# Editing a minibinder against a SapC family protein

Our target is a SapC family protein from Microbulbifer.

Target sequence: MAQIKALDKKAHANLKLTQDITFDHVGGNHILPLVVQEIVQAAQSYPILFVKDQNTEQFKVVALTGLRPGENLFSGAEGWNGSYVPLQVRTYPFVLVKNPENADQAVLCIDEDSSMLSESEGEALFDGEGEQTDYLKNRAQAVVETAQRVTVTESFIEFLESKDLFTQKKLTLRVSEDEKPYDLTGFYVIDEEKLNNLSDEDFLELRKRGALPAIYASMMSSMQVQNLIRRKRLN

Starting binder: SKSRFGKGKPPKVHSAEEVIEILREAKKRPEEFTLEDLRFLKHILPAFPSISGEEKREILEVLERRIKIREAQ

Modelled complex:
């Protein structure tokens, strides 16, 4: 449960922020959003997939972190059980609330329900004069930079969609020999045949935009599904 | 290093104090605000801990009334 509030030097004067240990804020998420700049690194740990947002019908790129809705095989009491924590997981508990009709405007907010918040331990957000600490300034800068990368990622995905590169992918999973296989639906992948059938001009545009590393990393990341199954079996 | 996917502009981040002042101006002179600004102000109003519940209700009433007027135009 989240209580998203505008960061306020009076209401939050005494807040400090501890380190995120459990990542419990994403413990119920089997998909996590990515930005294009992290796809190559994330592909080393996660299947990289695309999903269509039901409200906006825009595609988003995600890391698959669990085999069922409500599951995250990486978060837990002993820390993140993986080599790479997605960028937008690391900006928590800060949230940038954008104007949906004017994306140039935003308000920096904080999740007041975060277990990272303390009045006694951690890094202070405000000093004794009500000014932002260097810690808060650095966190706020990271949130803004992440928002810029999200915007770039939206443009990247719109470009891929404009070339008709996505195709639906059903993931048929068998976690154990004692269970029936089941399907995860609602995912898309970059279609290899469509990619290979692009005109020379369209393919050159992918190269000029620097899209190829992310494209091929996402396609190769399908091998990571087996690693998720192994993680689930060991639990 | 640098992305070739185009460049997103960073959003302008308003302070809580700036937005609270804007919310109170919108209560006072709602006709000076665009429909887009009124909708954004309505969306974010619940997020301001320094505004009392009574003042939030007063602001919300003015915003909703003006939004209806703008939508009818």
């Amino acid at each position: 449960m989240a209580q998203i509030k505008a960061l306020d030097k009076k209401a939050h004067a005494n807040l400090k922020l501890t380190q995120d240990i459990t990542f419990d804020h994403v413990g119920g998420n089997h998909i996590l959003p990515l930005v294009v700049q992290e796809i190559v690194q994330a592909a080393q740990s996660y299947p990289i997939l695309f999903v269509k947002d039901q409200n906006t019908e825009q595609f988003k790129v995600v890391a698959l972190t669990g085999l069922r809705p409500g599951e995250n095989l990486f978060s837990g009491a002993e820390g993140w059980n993986g080599s790479y924590v997605p960028l937008q997981v690391r900006t928590y508990p800060f949230v940038l609330v954008k104007n949906p009709e004017n994306a140039d405007q935003a308000v920096l907010c904080i999740d007041e329900d975060s277990s990272m918040l303390s009045e006694s331990e951690g890094e202070a957000l405000f000093d004794g004069e009500g000014e932002q600490t260097d810690y808060l300034k650095n966190r706020a800068q990271a949130v803004v930079e992440t928002a810029q990368r999200v915007t770039v990622t939206e443009s990247f995905i719109e470009f891929l969609e404009s070339k008709d590169l996505f195709t639906q992918k059903k993931l048929t999973l068998r976690v154990s020999e004692d269970e029936k296989p089941y399907d995860l639906t609602g995912f898309y992948v970059i279609d290899e045949e469509k990619l290979n059938n692009l005109s020379d001009e369209d393919f050159l545009e992918l190269r000029k935009r620097g899209a190829l590393p992310a494209i091929y990393a996402s396609m190769m990341s399908s091998m990571q599904v087996q690693n998720l199954i192994r993680r689930k079996r060991l639990n | 290093s640098k992305s070739r996917f185009g460049k997103g502009k960073p959003p302008k981040v308003h302070s809580a104090e700036e937005v609270i002042e804007i919310l109170r101006e919108a209560k006072k002179r709602p006709e000076e605000f665009t429909l887009e600004d009124l909708r954004f102000l309505k969306h974010i109003l619940p997020a301001f801990p320094s505004i009392s519940g009574e003042e939030k209700r007063e602001i919300l009433e003015v915003l909703e009334r003006r939004i209806k007027i703008r939508e009818a135009q």

Every structure and every effect on binding here is a computed prediction, not a measurement.

## Trial 1: Phenylalanine in place of Lys12, tyrosine in place of His14

We begin with two edits in the binder's strand. Lys12 makes backbone hydrogen bonds with the target's Asp104 and Ala106, and His14 with Ala106. The pair yields a binder predicted to grip the target more firmly than the start does, so it becomes the baseline, the design we build on.

Those bonds persist, and Tyr14 extends the backbone pairing to target Leu108. Nearby, binder Val13 gains contact with target Val144. Aromatic residues suit strands, so the pairing may be steadier, but we cannot credit either edit alone.

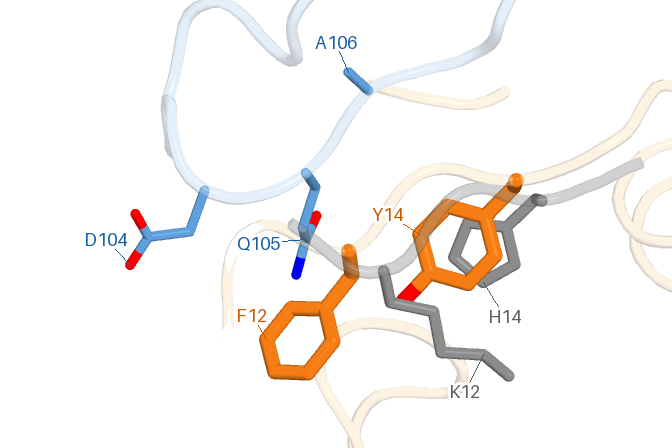
Phenylalanine in place of Lys12 and tyrosine in place of His14, with old side chains gray, new ones orange, and target Asp104, Gln105 and Ala106 blue. These views use one predicted model apiece and draw its polar contacts as dashes; the description keeps to bonds found in a majority of the models.

## Trial 2: Leucine in place of Phe5, valine in place of Tyr14

Phe5, in a binder loop, rests against target Gln105, while Tyr14 pairs with target Ala106 and Leu108. Versus the baseline, this variant is predicted to be much the weaker binder.

Leu5 hydrogen-bonds to target Gln105 through its backbone, but Val14 loses the Leu108 bond, and binder Val13 comes away from target Leu96 and Val144. Removing either ring could be responsible. Valine also favors strands, so strand preference alone seems insufficient.

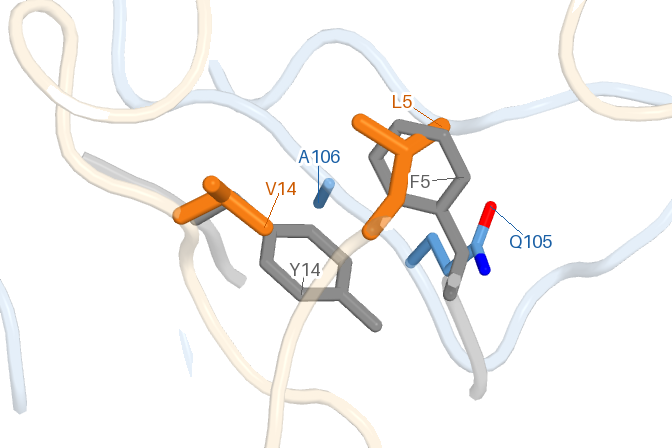
Leucine in place of Phe5 and valine in place of Tyr14, with target Gln105 and Ala106.

## Trial 3: Isoleucine in place of Val19

Val19, in the binder's first helix, only grazes target Val107. In the prediction, isoleucine leaves the binder holding the target less tightly.

Ile19 does settle against Val107, but binder Tyr14 loses its backbone bond to target Leu108. Perhaps the extra carbon nudges the paired strands apart. We keep valine.

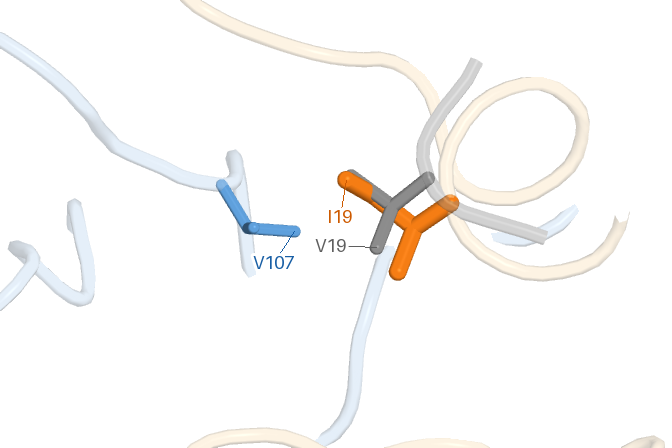
Isoleucine in place of Val19, with target Val107.

## Trial 4: Histidine in place of Phe40

Over in the binder's second helix, Phe40 lies against the target's Asn99 and Gln105. Histidine yields a binder expected to grip far less firmly than the baseline.

His40 still touches Asn99 and adds a hydrogen bond to it, but the Gln105 contact goes, as does the bond from binder Tyr14 to target Leu108. A smaller, polar ring probably fills this space poorly, and the new hydrogen bond may not repay the cost of shedding water.

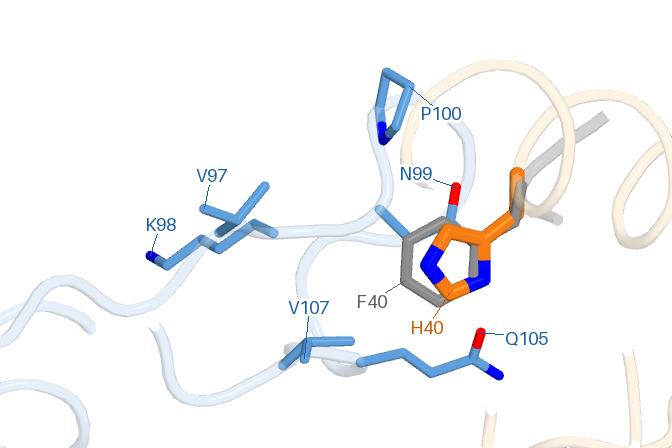
Histidine in place of Phe40, with target residues including Lys98, Asn99, Gln105 and Val107.

## Trial 5: Tyrosine in place of Ala47

Farther along that helix, Ala47 makes a backbone hydrogen bond with target Ala6. Versus the baseline, the tyrosine variant is predicted to be the stronger binder, and we carry it forward.

Tyr47 keeps the bond and lays its ring against target Ile4 and Val97. It plausibly covers hydrophobic surface that alanine's methyl group cannot reach.

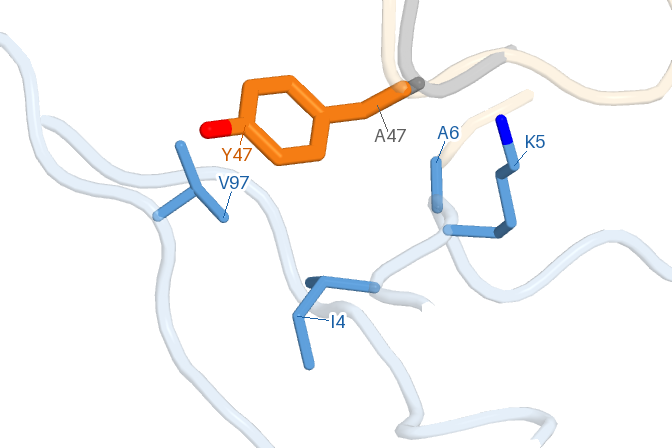
Tyrosine in place of Ala47, with target Ile4, Lys5, Ala6 and Val97.

## Trial 6: Methionine in place of Ser15

Ser15 sits in the loop just after the binder's strand and has no lasting contact with the target. As modelled, methionine leaves the binder holding on more tightly, so it joins the baseline.

Met15 reaches the target's Leu108 and Gln132. The likely gain comes from a long, flexible, nonpolar side chain turning an idle position into part of the interface.

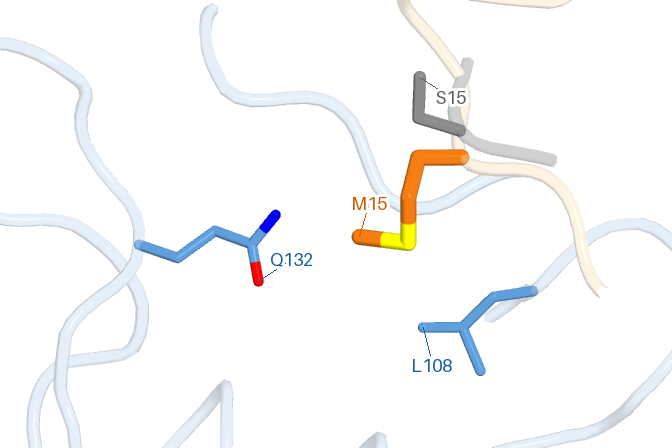
Methionine in place of Ser15, with target Leu108 and Gln132.

## Trial 7: Glutamine in place of Phe12

Back in the strand, Phe12 pairs with target Asp104 and Ala106 and also leans on Asp104. Glutamine yields a binder predicted to grip about as firmly as the baseline. As with any tie, the baseline stays.

Gln12 gives up the packing but keeps the backbone bonds, which suggests that the backbone does the main work here.

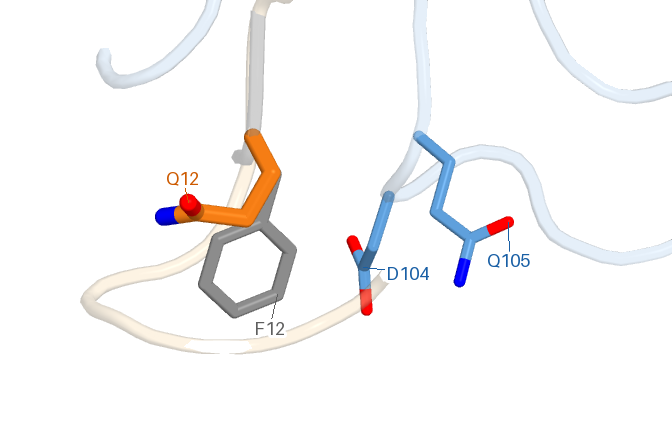
Glutamine in place of Phe12, with target Asp104 and Gln105.

## Trial 8: Lysine in place of Tyr47

Tyr47, remember, covers target Ile4 and Val97 and bonds to Ala6. Versus the baseline, the lysine variant is expected to be about an equally good binder.

Lys47 retains only the backbone bond, while new hydrogen bonds link binder Glu36 to target Asn102 and the backbone of binder Pro46 to target Lys5. These may compensate, or the ring's packing may matter less than it seemed.

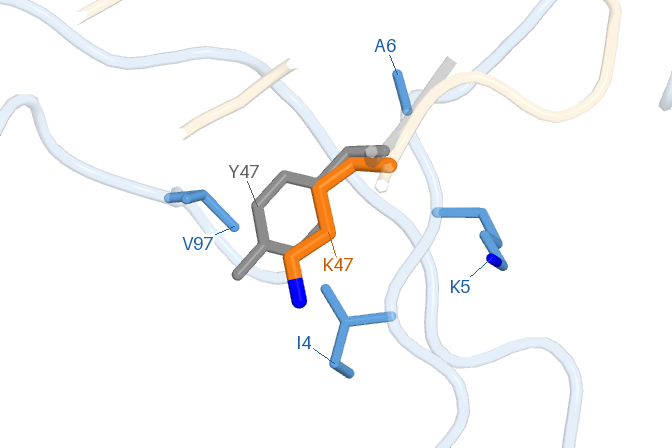
Lysine in place of Tyr47, with target Ile4, Lys5, Ala6 and Val97.

## Trial 9: Glutamate in place of Tyr14, threonine in place of Glu36

Tyr14 pairs with target Ala106 and Leu108, and Glu36, in the binder's second helix, just brushes target Glu101. Together, the edits are predicted to leave the binder bound less tightly.

Glu14 keeps the backbone bonds, Thr36 only skims target Asn99 and Glu101, and binder Phe5 slips off target Gln105. That slip, or glutamate's weaker preference for strands, could explain the loss, but we cannot separate the two edits.

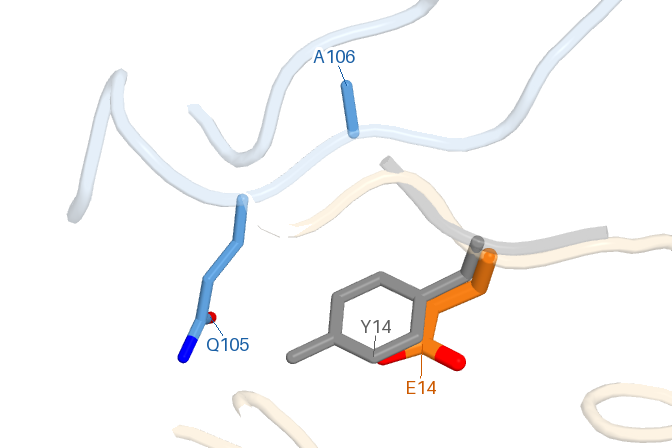
Glutamate in place of Tyr14, with target Gln105 and Ala106.

## Trial 10: Leucine in place of Ser3, threonine in place of Phe40

Ser3, in the binder's opening loop, makes glancing contact with target Gln105, and Phe40 sits against Asn99 and Gln105. These edits yield a binder whose computed grip is far weaker than the baseline's.

Leu3 finds no steady partner. Thr40 touches and hydrogen-bonds to target Asn99 but misses Gln105. Binder Arg39 also loses its salt bridge to target Glu101, and binder Ile44 leaves target Val107. The resemblance to histidine points toward position 40, though Leu3 may contribute.

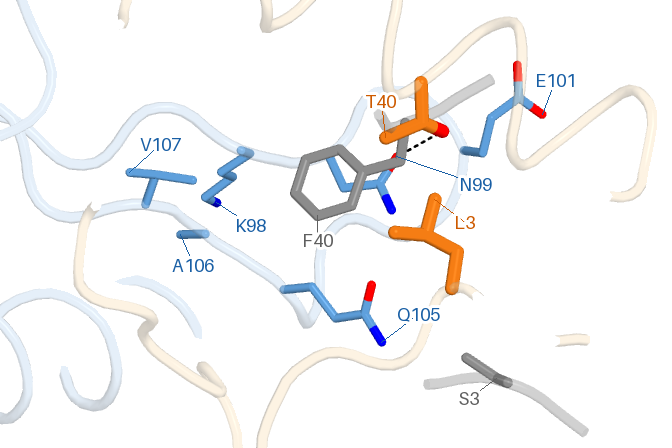
Leucine in place of Ser3 and threonine in place of Phe40, with target residues including Asn99, Glu101, Gln105 and Val107.

## Trial 11: Tyrosine in place of Phe12

This edit adds a hydroxyl to the strand residue that leans on target Asp104. Versus the baseline, the tyrosine variant is predicted to bind about equally well.

Tyr12 reproduces phenylalanine's packing and backbone bonds, so the hydroxyl apparently finds nothing useful to do.

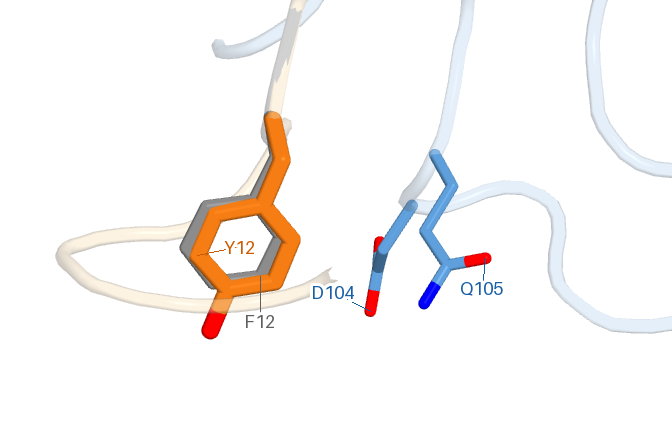
Tyrosine in place of Phe12, with target Asp104 and Gln105.

## Trial 12: Histidine in place of Phe5

Now Phe5, the loop residue resting on target Gln105, changes by itself. In the prediction, histidine leaves the binder holding the target far less tightly.

His5 makes no stable contact with the target. Binder Pro10 also parts from target Asp104, and binder Pro11 from target Gln148. The hydrophobic phenyl ring may hold this whole stretch in position, a job the more polar ring seems unable to do.

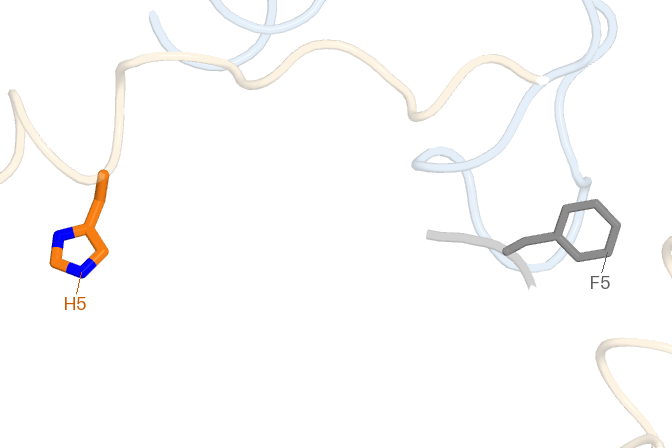
Histidine in place of Phe5, with the old binder laid onto the new pose and no target residue near enough to draw.

## Trial 13: Aspartate in place of Glu17

Glu17, in the binder's first helix, forms a salt bridge with target Lys9. Aspartate yields a binder expected to grip about as firmly as the baseline.

Asp17 keeps the bridge and also nestles against Lys9. The flexible lysine can presumably meet an acid of either length.

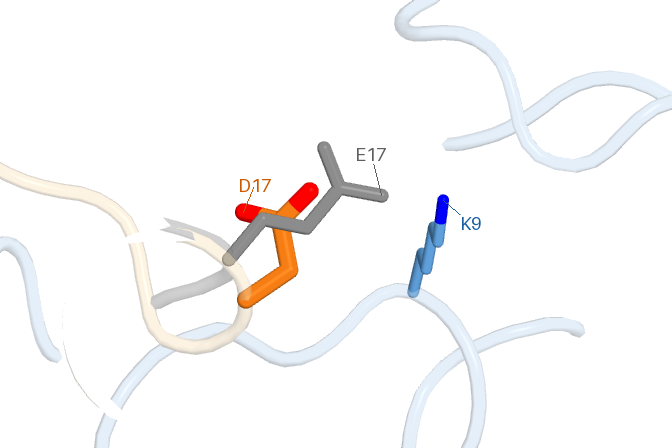
Aspartate in place of Glu17, with target Lys9.

## Trial 14: Alanine in place of Pro49

Pro49, in the loop after the binder's second helix, touches target Lys5 and Ala11. Versus the baseline, the alanine variant is modelled as a comparable binder.

Ala49 keeps Lys5 and loses Ala11, while binder Met15 picks up target Leu136 and binder Pro46 bonds to target Lys5. Small gains and losses may be cancelling.

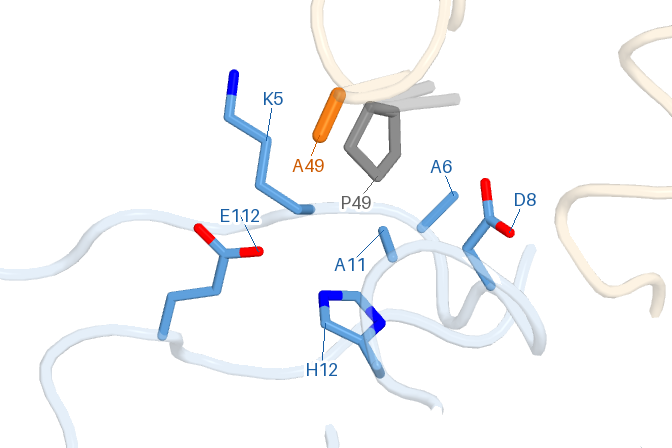
Alanine in place of Pro49, with target residues including Lys5, Ala6, Asp8 and Ala11.

## Trial 15: Tryptophan in place of His43

His43, in the second helix, lies against target Pro100. Tryptophan is predicted to leave the binder bound about as tightly as before.

Trp43 stays on Pro100 and hydrogen-bonds to the backbone of target Lys98. Binder Ile44 gains target Val97, but binder Phe40 loses target Gln105. The bulkier ring may win contacts at a neighbor's expense.

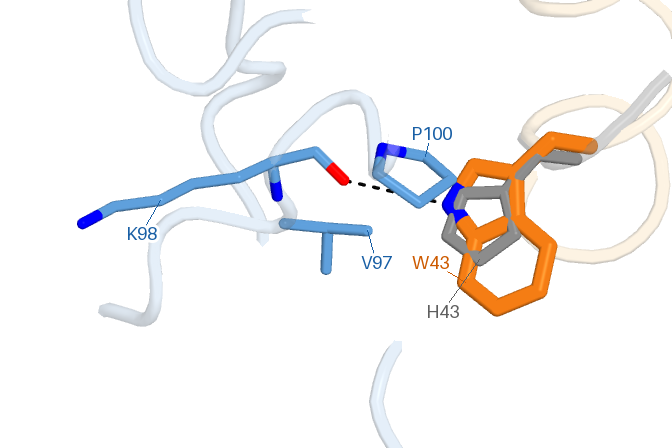
Tryptophan in place of His43, with target Val97, Lys98 and Pro100.

## Trial 16: Proline in place of Gly6, isoleucine in place of Val13

Gly6, in the opening loop, hardly reaches target Gln105, while Val13, in the strand, sits among target Leu96, Leu108 and Val144. The pair yields a binder whose predicted grip roughly matches the baseline's.

Pro6 has no steady contact, and Ile13 keeps Leu96 and Val144 but not Leu108. Target Gln105 trades binder Phe5 for binder Phe12 and Tyr14. The contacts seem to be redistributed, although the two edits could also mask each other.

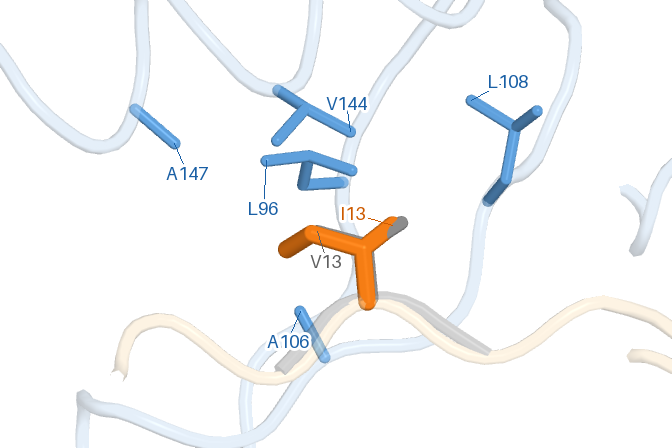
Isoleucine in place of Val13, with target Leu96, Ala106, Leu108, Val144 and Ala147.

## Trial 17: Isoleucine in place of Tyr47

We return to the helix, where Tyr47 lies over target Ile4 and Val97. Versus the baseline, the isoleucine variant is expected to be about as good a binder.

Ile47 keeps the backbone bond and contacts target Ala6, Val97 and Val107. With tyrosine, lysine and isoleucine all faring alike, the useful feature may simply be more hydrocarbon than alanine offers. No one side-chain contact explains all three.

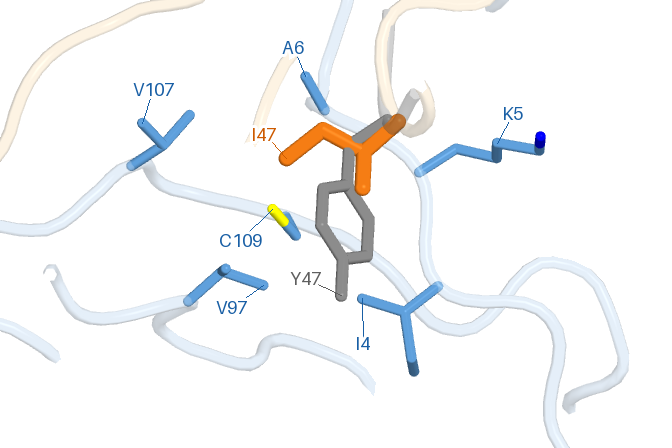
Isoleucine in place of Tyr47, with target residues including Ile4, Ala6, Val97 and Val107.

## Trial 18: Leucine in place of Ser50

Ser50, in the loop beyond the second helix, hydrogen-bonds to target Asp8. As computed, leucine leaves the binder holding on about as tightly as the baseline.

Leu50 exchanges that bond for packing against target Asp8, Lys10 and Ala11, while binder Met15 loses target Leu108. It looks like an even trade on this partly charged loop of the target.

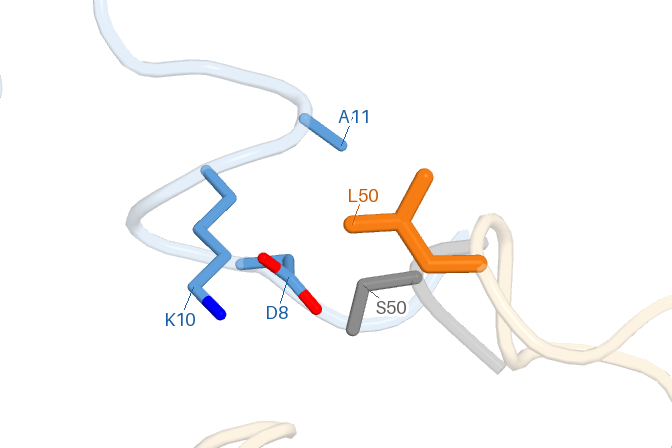
Leucine in place of Ser50, with target Asp8, Lys10 and Ala11.

## The edits taken together

The best design has phenylalanine in place of Lys12, tyrosine in place of His14, methionine in place of Ser15 and tyrosine in place of Ala47. It is predicted to bind far more strongly than the start, and its interface is modelled with confidence.

Final binder: SKSRFGKGKPPFVYMAEEVIEILREAKKRPEEFTLEDLRFLKHILPYFPSISGEEKREILEVLERRIKIREAQ

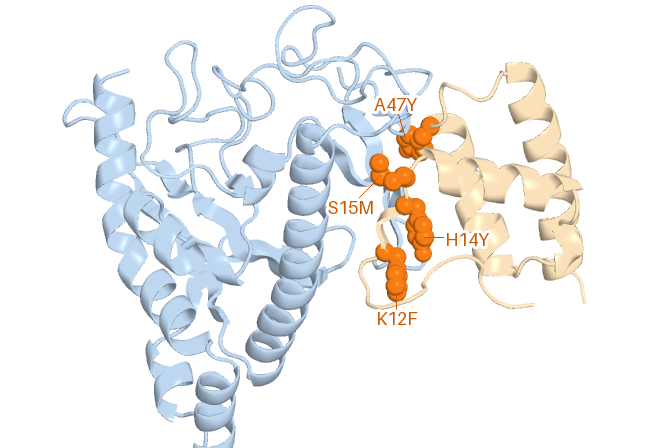
The whole final complex, with the target pale blue, the binder pale orange and the side chains that differ from the start as orange spheres.

So what does this target want? The predictions favor a binder strand at positions 12 to 14 whose backbone pairs with target Asp104, Ala106 and Leu108. Position 12 accepts an aromatic residue or glutamine, position 13 suits a branched hydrophobic side chain, and tyrosine is the safest choice at 14, though it never changes alone. They also favor methionine's nonpolar reach at 15 and something larger than alanine at 47.

The binder's Phe5 and Phe40, both against target Gln105, appear especially worth keeping. Its salt bridges come from Arg39 to target Glu101 and from either acid at 17 to target Lys9, while positions 43, 49 and 50 show some freedom. The predictions argue against smaller polar residues at 5 or 40, even when they add a hydrogen bond, and against extra bulk at 19, where a new contact comes with shorter strand pairing.